The target is a poly(A) polymerase from Bacillota, or possibly one domain of it.

Target sequence: MIKDVTDLTFFNIQDSQCFFDLINSCVEPVTLRLQTGQTKDLRFNSLLQNFLTWMDIYGDISEVKLQCTNAQDVEYLIQFMIENREAKTD

The starting design is a 91-residue minibinder: GESMMERILKLARKYAKKGYPVLIRPDPRKMPLEELDKPYYTLEDARELAEKYGFDTSDMTAVNIQVYREEDGKYDTLNVEIVKAKKLKKQ

Structure prediction before any mutation:
């Protein structure tokens, strides 16, 4: 089987709640590699989501690297974050 | 169907047409030797790209997209960076 792995590195996320809501809406796992080398699905993982924000007093995320395998999820994440669109459903 | 790489290329071209700073590198193994030590783009790379295109980088977001495809022992890679920043108004 063909293995397509997409790494997304987002820089300067200032609305972490909106970002996590977007992550939670993804169809497939959106995984994060921890400093231990362990990978975990970030969707609905409030403990991990809190870890991403605790080093910043404003709760911003300066850099986060995620792995995605679903093309629609990848496109949606990129489109939403780049175009600064409000979370709208069709 | 359409592969992840093809879809990401279409998306990158869409954003380039909209005027966002976009960088596309299809295979890092074909880069000059000195670039082999940069396996991904940084926030500073994104800032430099946006400034080159005349964007205000004071409140910018960027995404670096790396797509890896392994098929039958072969690797294909695509690296795309897209920057969101406000265009500077000159006047």
């Amino acid at each position: 089987m063909i293995k397509d792995v997409t790494d997304l590195t987002f820089f300067n996320i200032q609305d972490s709640q909106c970002f996590f809501d977007l992550i939670n809406s993804c169809v497939e796992p959106v995984t994060l590699r921890l400093q231990t080398g362990q990978t975990k699905d970030l969707r609905f993982n409030s403990l991990l989501q809190n870890f991403l924000t605790w080093m910043d007093i404003y709760g911003d995320i300066s850099e986060v690297k995620l792995q995605c395998t679903n093309a629609q999820d990848v496109e949606y994440l990129i489109q939403f974050m780049i175009e600064n669109r409000e979370a709208k459903t069709d | 169907g359409e592969s992840m790489m093809e879809r990401i290329l279409k998306l990158a071209r869409k954003y380039a047409k909209k005027g966002y700073p976009v960088l596309i590198r299809p295979d890092p193994r074909k880069m000059p030797l000195e670039e082999l030590d940069k396996p991904y783009y940084t926030l500073e790379d994104a800032r430099e790209l946006a400034e080159k295109y005349g964007f205000d980088t004071s409140d910018m977001t960027a995404v670096n997209i790396q797509v890896y495809r392994e098929e039958d022992g072969k690797y294909d890679t695509l690296n795309v960076e897209i920057v969101k920043a406000k265009k500077l108004k000159k006047q």

The site comprises the target's strand from V5 to N12, its helix from A71 to E86, and nearby loop residues. Binding is judged from predicted interfaces, so every structure and outcome here is computed rather than measured. Each candidate makes replacements in the binder and is compared with the reference, the best design so far.

## Candidate 1

What do I8->G and Y15->L, both in helix 1, do?

Result: Computed binding goes down sharply, and the binder cannot be placed reliably. Y15 lies against target Q79, I82 and E83, with a hydrogen bond to E83 that leucine's side chain cannot make. I8 only grazes the target, but glycine may destabilize the helix.

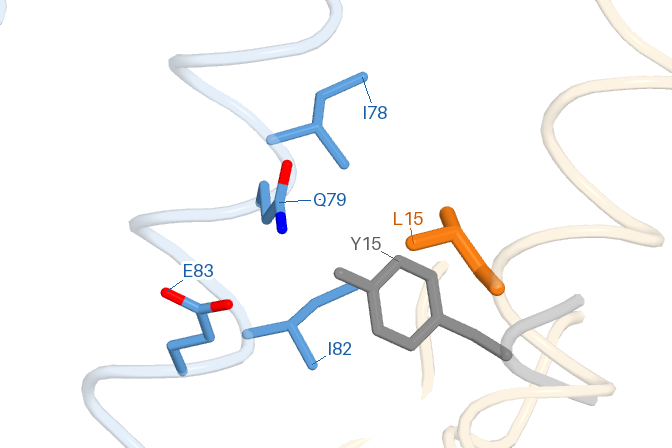
Y15->L beside target I78, Q79, I82 and E83, with the old side chain gray, the new one orange and target residues blue. Only one of the repeated predictions is pictured each time, with dashes for its possible hydrogen bonds; only those that persist from model to model count as bonds in the text.

## Candidate 2

How does the binder fare with I8->V, A62->F, E70->D and K84->M?

Result: It is a poorer predicted binder. F62 and M84 keep their predecessors' contacts with target F11 and I82, and binder Y68 gains a hydrogen bond to target D7. However, D70 loses the backbone bond to target K3 and V8 has no lasting contact, which may explain the decline.

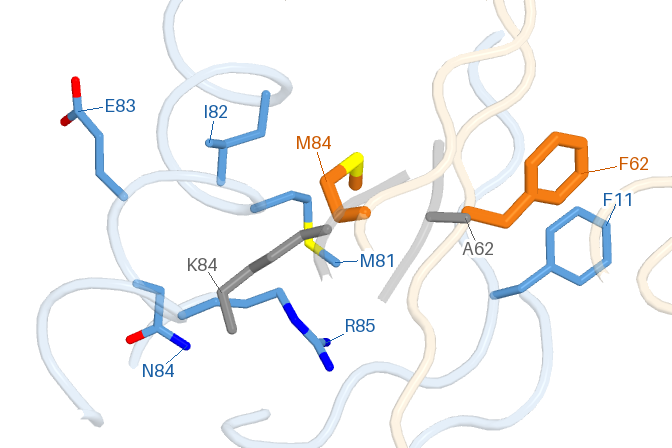
K84->M and A62->F with target F11 and M81 through R85.

## Candidate 3

What follows from T61->Y and Q66->H in strand 2?

Result: The pair is expected to hurt greatly, and no dependable pose emerges. T61 sits at the edge of target F11, N12 and M81, where tyrosine may be too bulky. Q66 bonds to target D7 through its backbone, so histidine's effect is unclear.

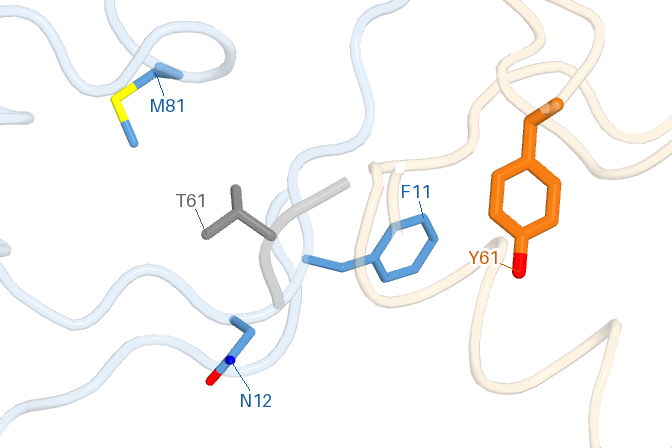
T61->Y laid onto the reference pose, near target F11, N12 and M81.

## Candidate 4

What happens with L11->F, Y20->H, D59->S and Y68->F?

Result: They are predicted to diminish binding severely, leaving the pose uncertain. L11 nestles against target E75, I78 and Q79, and Y20 against target I82. A bulkier ring at 11 or a more polar one at 20 could spoil that fit, though neither is tested alone.

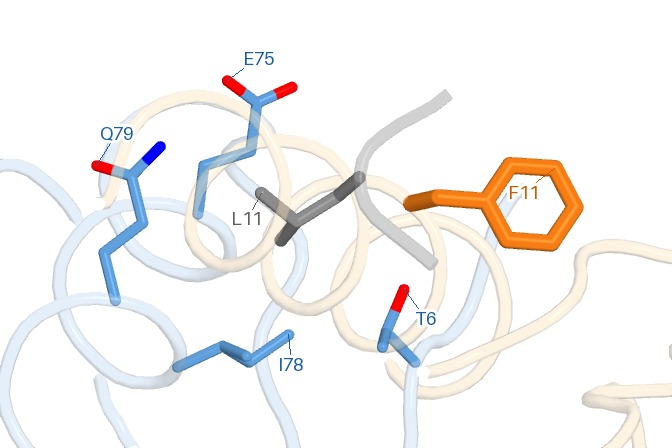
L11->F laid onto the reference pose, near target T6, E75, I78 and Q79.

## Candidate 5

How do V63->N and R69->I affect strand 2?

Result: Computed binding falls steeply, with no trustworthy placement. Polar asparagine probably suits target F10 less well than valine does, and isoleucine cannot reproduce R69's salt bridge to target D4.

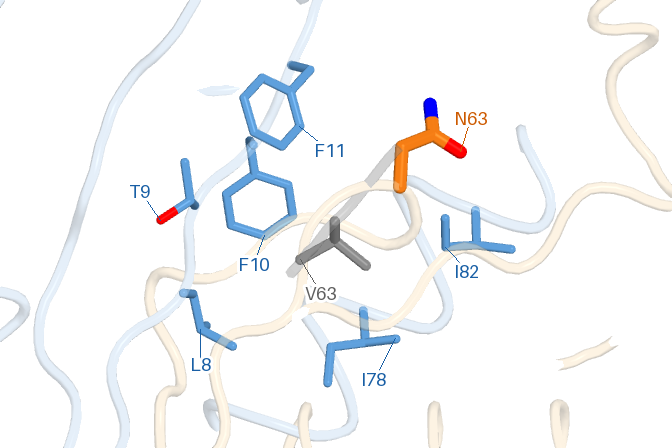
V63->N laid onto the reference pose, near target L8 through F11, I78 and I82.

## Candidate 6

What comes of T61->S in strand 2 and D72->N in a loop?

Result: The pair is predicted to boost binding, and this candidate becomes the reference. Where threonine only brushes target N12, the smaller serine settles against it. Position 72 makes no stable contact either way, so serine is the likelier cause.

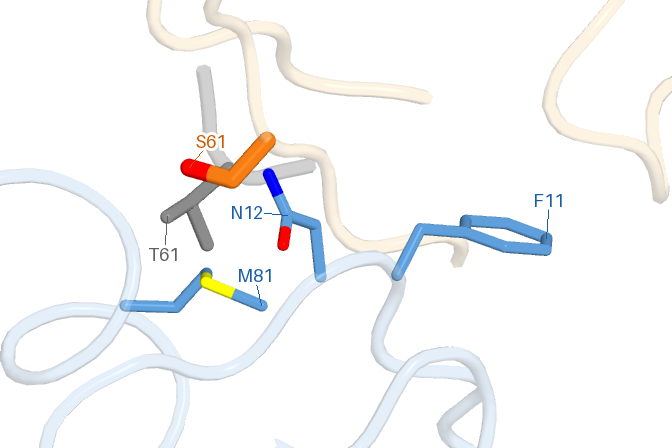
T61->S beside target F11, N12 and M81.

## Candidate 7

What is the effect of I8->S and E70->A?

Result: This is a much poorer predicted binder, without a reliable pose. The contacts explain little: I8 only skims target V74 and I78, and E70 now skims target K3. Serine may weaken the hydrophobic packing of helix 1.

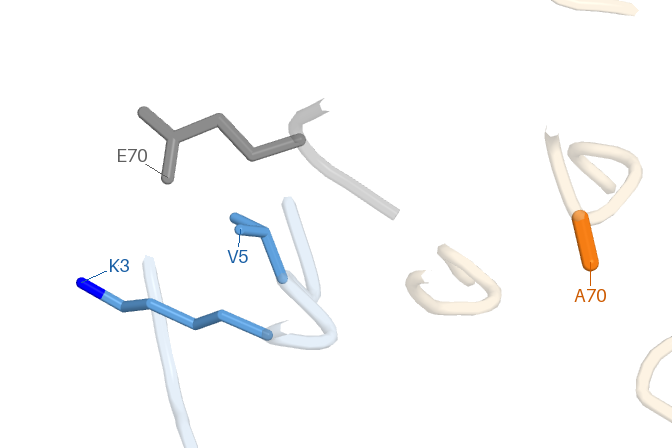
E70->A laid onto the reference pose, near target K3 and V5.

## Candidate 8

Where do L11->I, L43->K, Y68->R and E70->P lead?

Result: Computed binding goes far down. I11 keeps leucine's partners, R68 adds a salt bridge to target D7, and P70 rests on target I2 and K3. Yet K43, in helix 2, loses leucine's contact with target F11. Putting a charge at this hydrophobic spot may outweigh the gains.

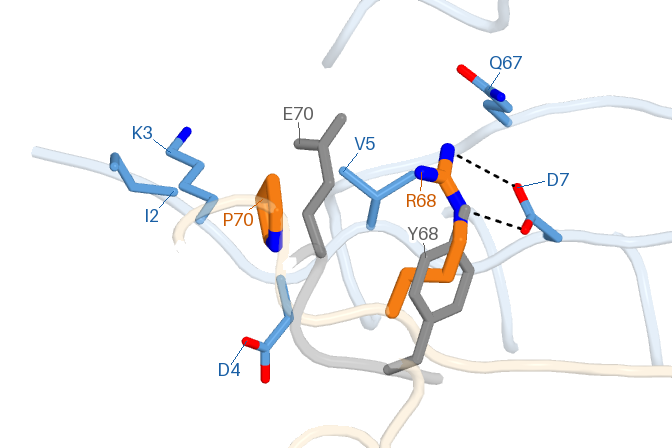
Y68->R and E70->P with target I2 through V5, D7 and Q67.

## Candidate 9

What do R7->K and E70->R bring?

Result: They are expected to hurt badly, and the binder's position is unresolved. R7 lies on target A71 and forms a salt bridge with target E75. Lysine keeps the charge with less reach, while R70 might repel target K3.

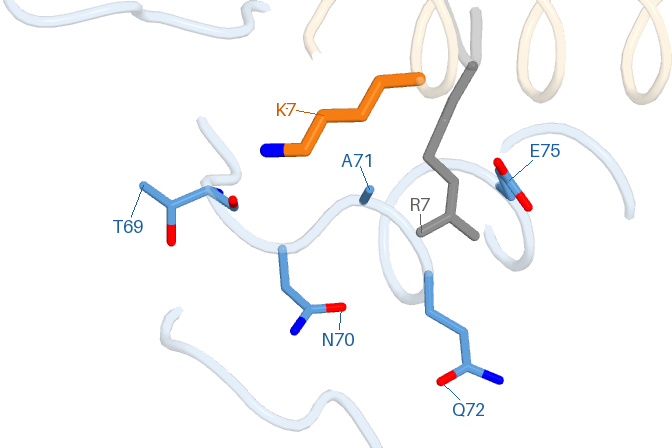
R7->K laid onto the reference pose, near target T69 through Q72 and E75.

## Candidate 10

How does the design respond to P28->Y, Q66->T, Y68->P and K84->P?

Result: Predicted binding drops dramatically. The binder adopts a different pose, losing the backbone bonds from 66 and 68 to target D7 and V5, and P68 meets target R85 instead. Proline lacks a backbone NH, so it plausibly disrupts the strand pairing.

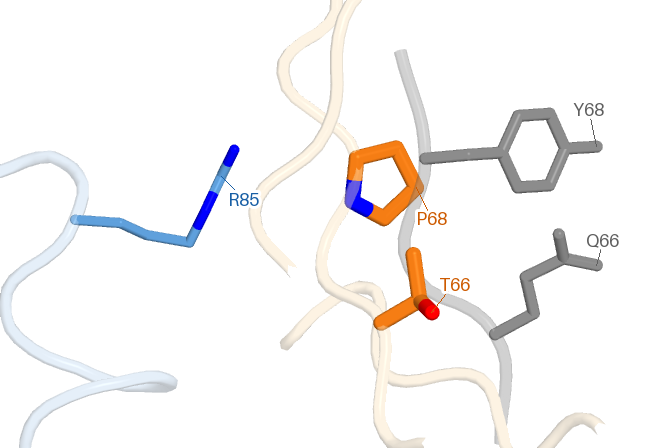
Y68->P and Q66->T with target R85, the old binder laid onto the new pose.

## Candidate 11

What about L11->Y, Y15->S, N64->G and K84->E?

Result: The set is predicted to diminish binding greatly, and no convincing complex forms. Positions 11, 15 and 84 all meet the target helix, where serine offers less surface for I82 than tyrosine does. Glycine may also loosen the strand opposite target T9.

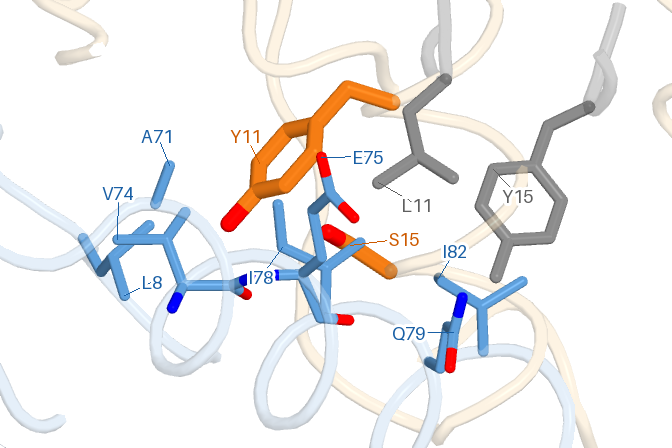
Y15->S and L11->Y laid onto the reference pose, near target L8, A71, V74, E75, I78, Q79 and I82.

## Candidate 12

What changes with K14->H and Q66->L?

Result: Computed binding plunges, and the pose is in doubt. Histidine, shorter and mostly neutral, is unlikely to keep K14's salt bridge to target E83. Leucine also puts a nonpolar side chain opposite charged target D7.

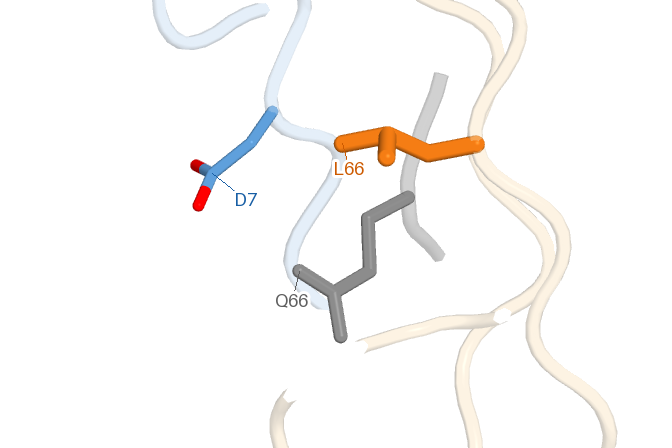
Q66->L laid onto the reference pose, near target D7.

## Candidate 13

How do M4->E and N64->S turn out?

Result: They give a far poorer predicted binder that cannot be positioned with confidence. M4 covers hydrophobic target A71 and V74, an unlikely home for glutamate. Serine could still make the backbone bond to target T9, though it favors strands only modestly.

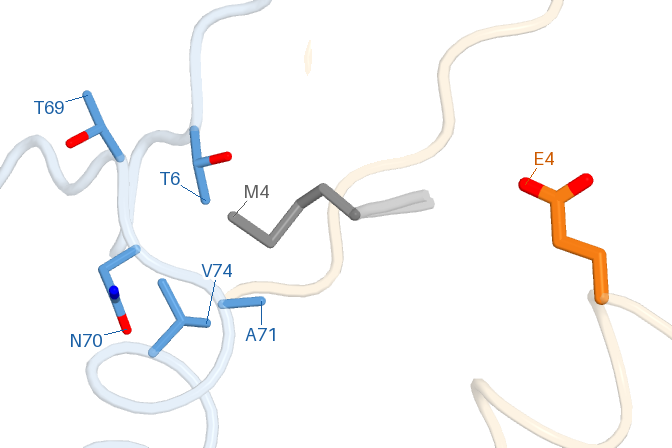
M4->E laid onto the reference pose, near target T6, T69, N70, A71 and V74.

## Candidate 14

What happens when S61->T and N72->D restore the starting residues, alongside N64->L and Q66->R?

Result: The combination is expected to hurt considerably. Position 61 leaves target N12, and 64 and 66 lose their backbone bonds to target T9 and D7. The strand pairing appears to loosen, with no single replacement clearly responsible.

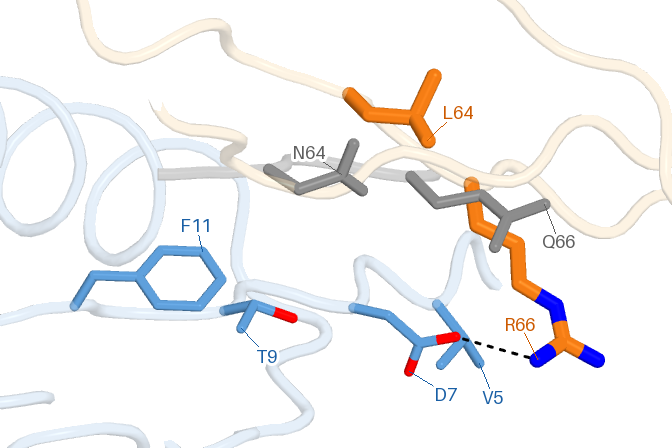
Q66->R and N64->L with target V5, D7, T9 and F11.

## Candidate 15

What does N64->L do alongside K74->L, D76->N and E81->I in strand 3?

Result: Computed binding goes up, and this candidate becomes the reference. L64 keeps the backbone bond to target T9 and adds side-chain contact with T9 and F11, although binder A62 stops packing against F11. Binder M4 gains target D4, T69 and N70. Leucine's hydrophobic cover may help, but it also appears in candidate 14, and the strand 3 replacements could act indirectly despite making no steady contact.

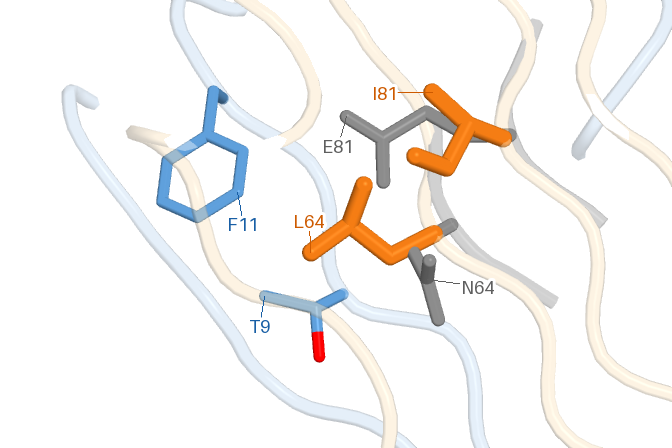
N64->L and E81->I with target T9 and F11.

## Candidate 16

How do the hydrophobic replacements L43->M, L64->F, I65->L and Y68->L compare?

Result: They are predicted to diminish binding. M43 stays on target F11, and L65 adds target T6 to L8 and I78. However, F64 loses F11, and L68 gives up tyrosine's side-chain contacts with target V5 and D7, including a hydrogen bond. These losses may outweigh the gains.

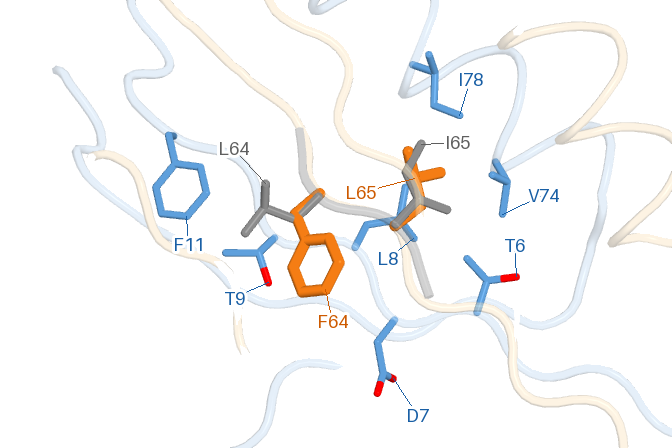
I65->L and L64->F with target T6 through T9, F11, V74 and I78.

## Candidate 17

What results from L11->F, Y15->E, L64->F and R69->L?

Result: Computed binding goes down heavily. Binder F11 shifts from target E75 toward Q79 and I82. E15 loses the hydrogen bond to target E83 and may repel it. F64 again misses target F11, and L69 loses a faint contact with target D4.

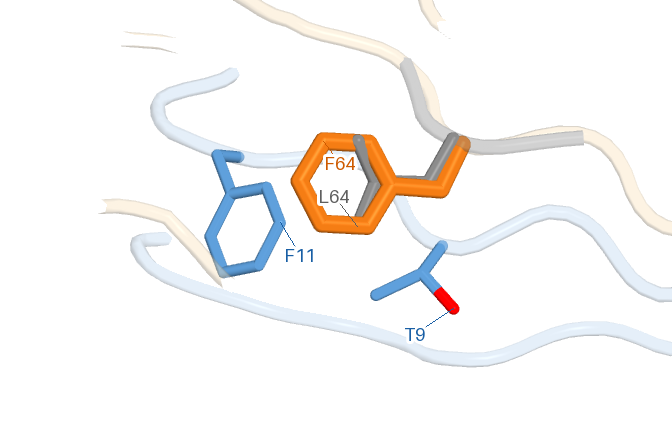
L64->F beside target T9 and F11.

## Candidate 18

What is the outcome of Y20->W, M60->G, A62->L and I65->M?

Result: The candidate is a much poorer predicted binder, with no credible placement. I65 fits against target L8 and I78, where flexible methionine may sit less well. Glycine could loosen the backbone bond to target N12, and added bulk at 20 and 62 may crowd target I82 and F11.

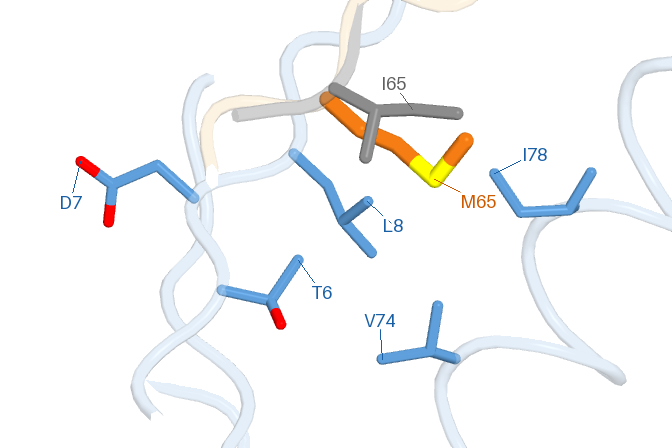
I65->M laid onto the reference pose, near target T6, D7, L8, V74 and I78.

## The final design

Candidate 15 is the best overall, a far better predicted binder than the start, with a confidently modelled interface. It carries T61->S, N64->L, D72->N, K74->L, D76->N and E81->I.

Final sequence: GESMMERILKLARKYAKKGYPVLIRPDPRKMPLEELDKPYYTLEDARELAEKYGFDTSDMSAVLIQVYREENGLYNTLNVIIVKAKKLKKQ

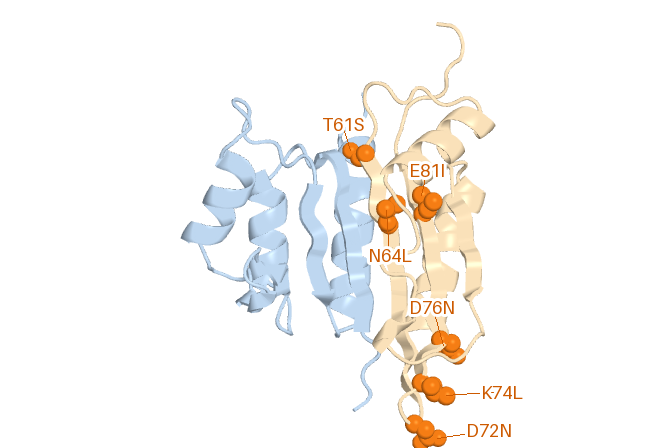
The final complex, with the target pale blue, the binder pale orange and side chains that differ from the start as orange spheres.

## What this target wants

The predictions favor a binder strand whose backbone pairs with target F11, T9, D7 and V5 through positions 62, 64, 66 and 68. Hydrophobic side chains complete the fit: binder V63 on target F10, I65 on target L8 and I78, and L43 and L64 on target F11. Tyrosine at 68 adds a hydrogen bond to target D7. A small serine suits 61, bonding to target N12 and R85, while neighboring binder D59 engages target Q14 and R85.

Along the target helix, the predictions favor nonpolar surface from binder M4, I8, L11, Y15, Y20 and I82. Polar partners flank it: binder R7 for target E75, and binder K14 and Y15 for target E83.

Since replacements come in groups, the cautions are inferences. The predictions disfavor proline or glycine in the pairing strand, charges at 4 or 43, large rings at 11, 61 or 64, small residues at 8, and loss of the partners for target E75 and E83.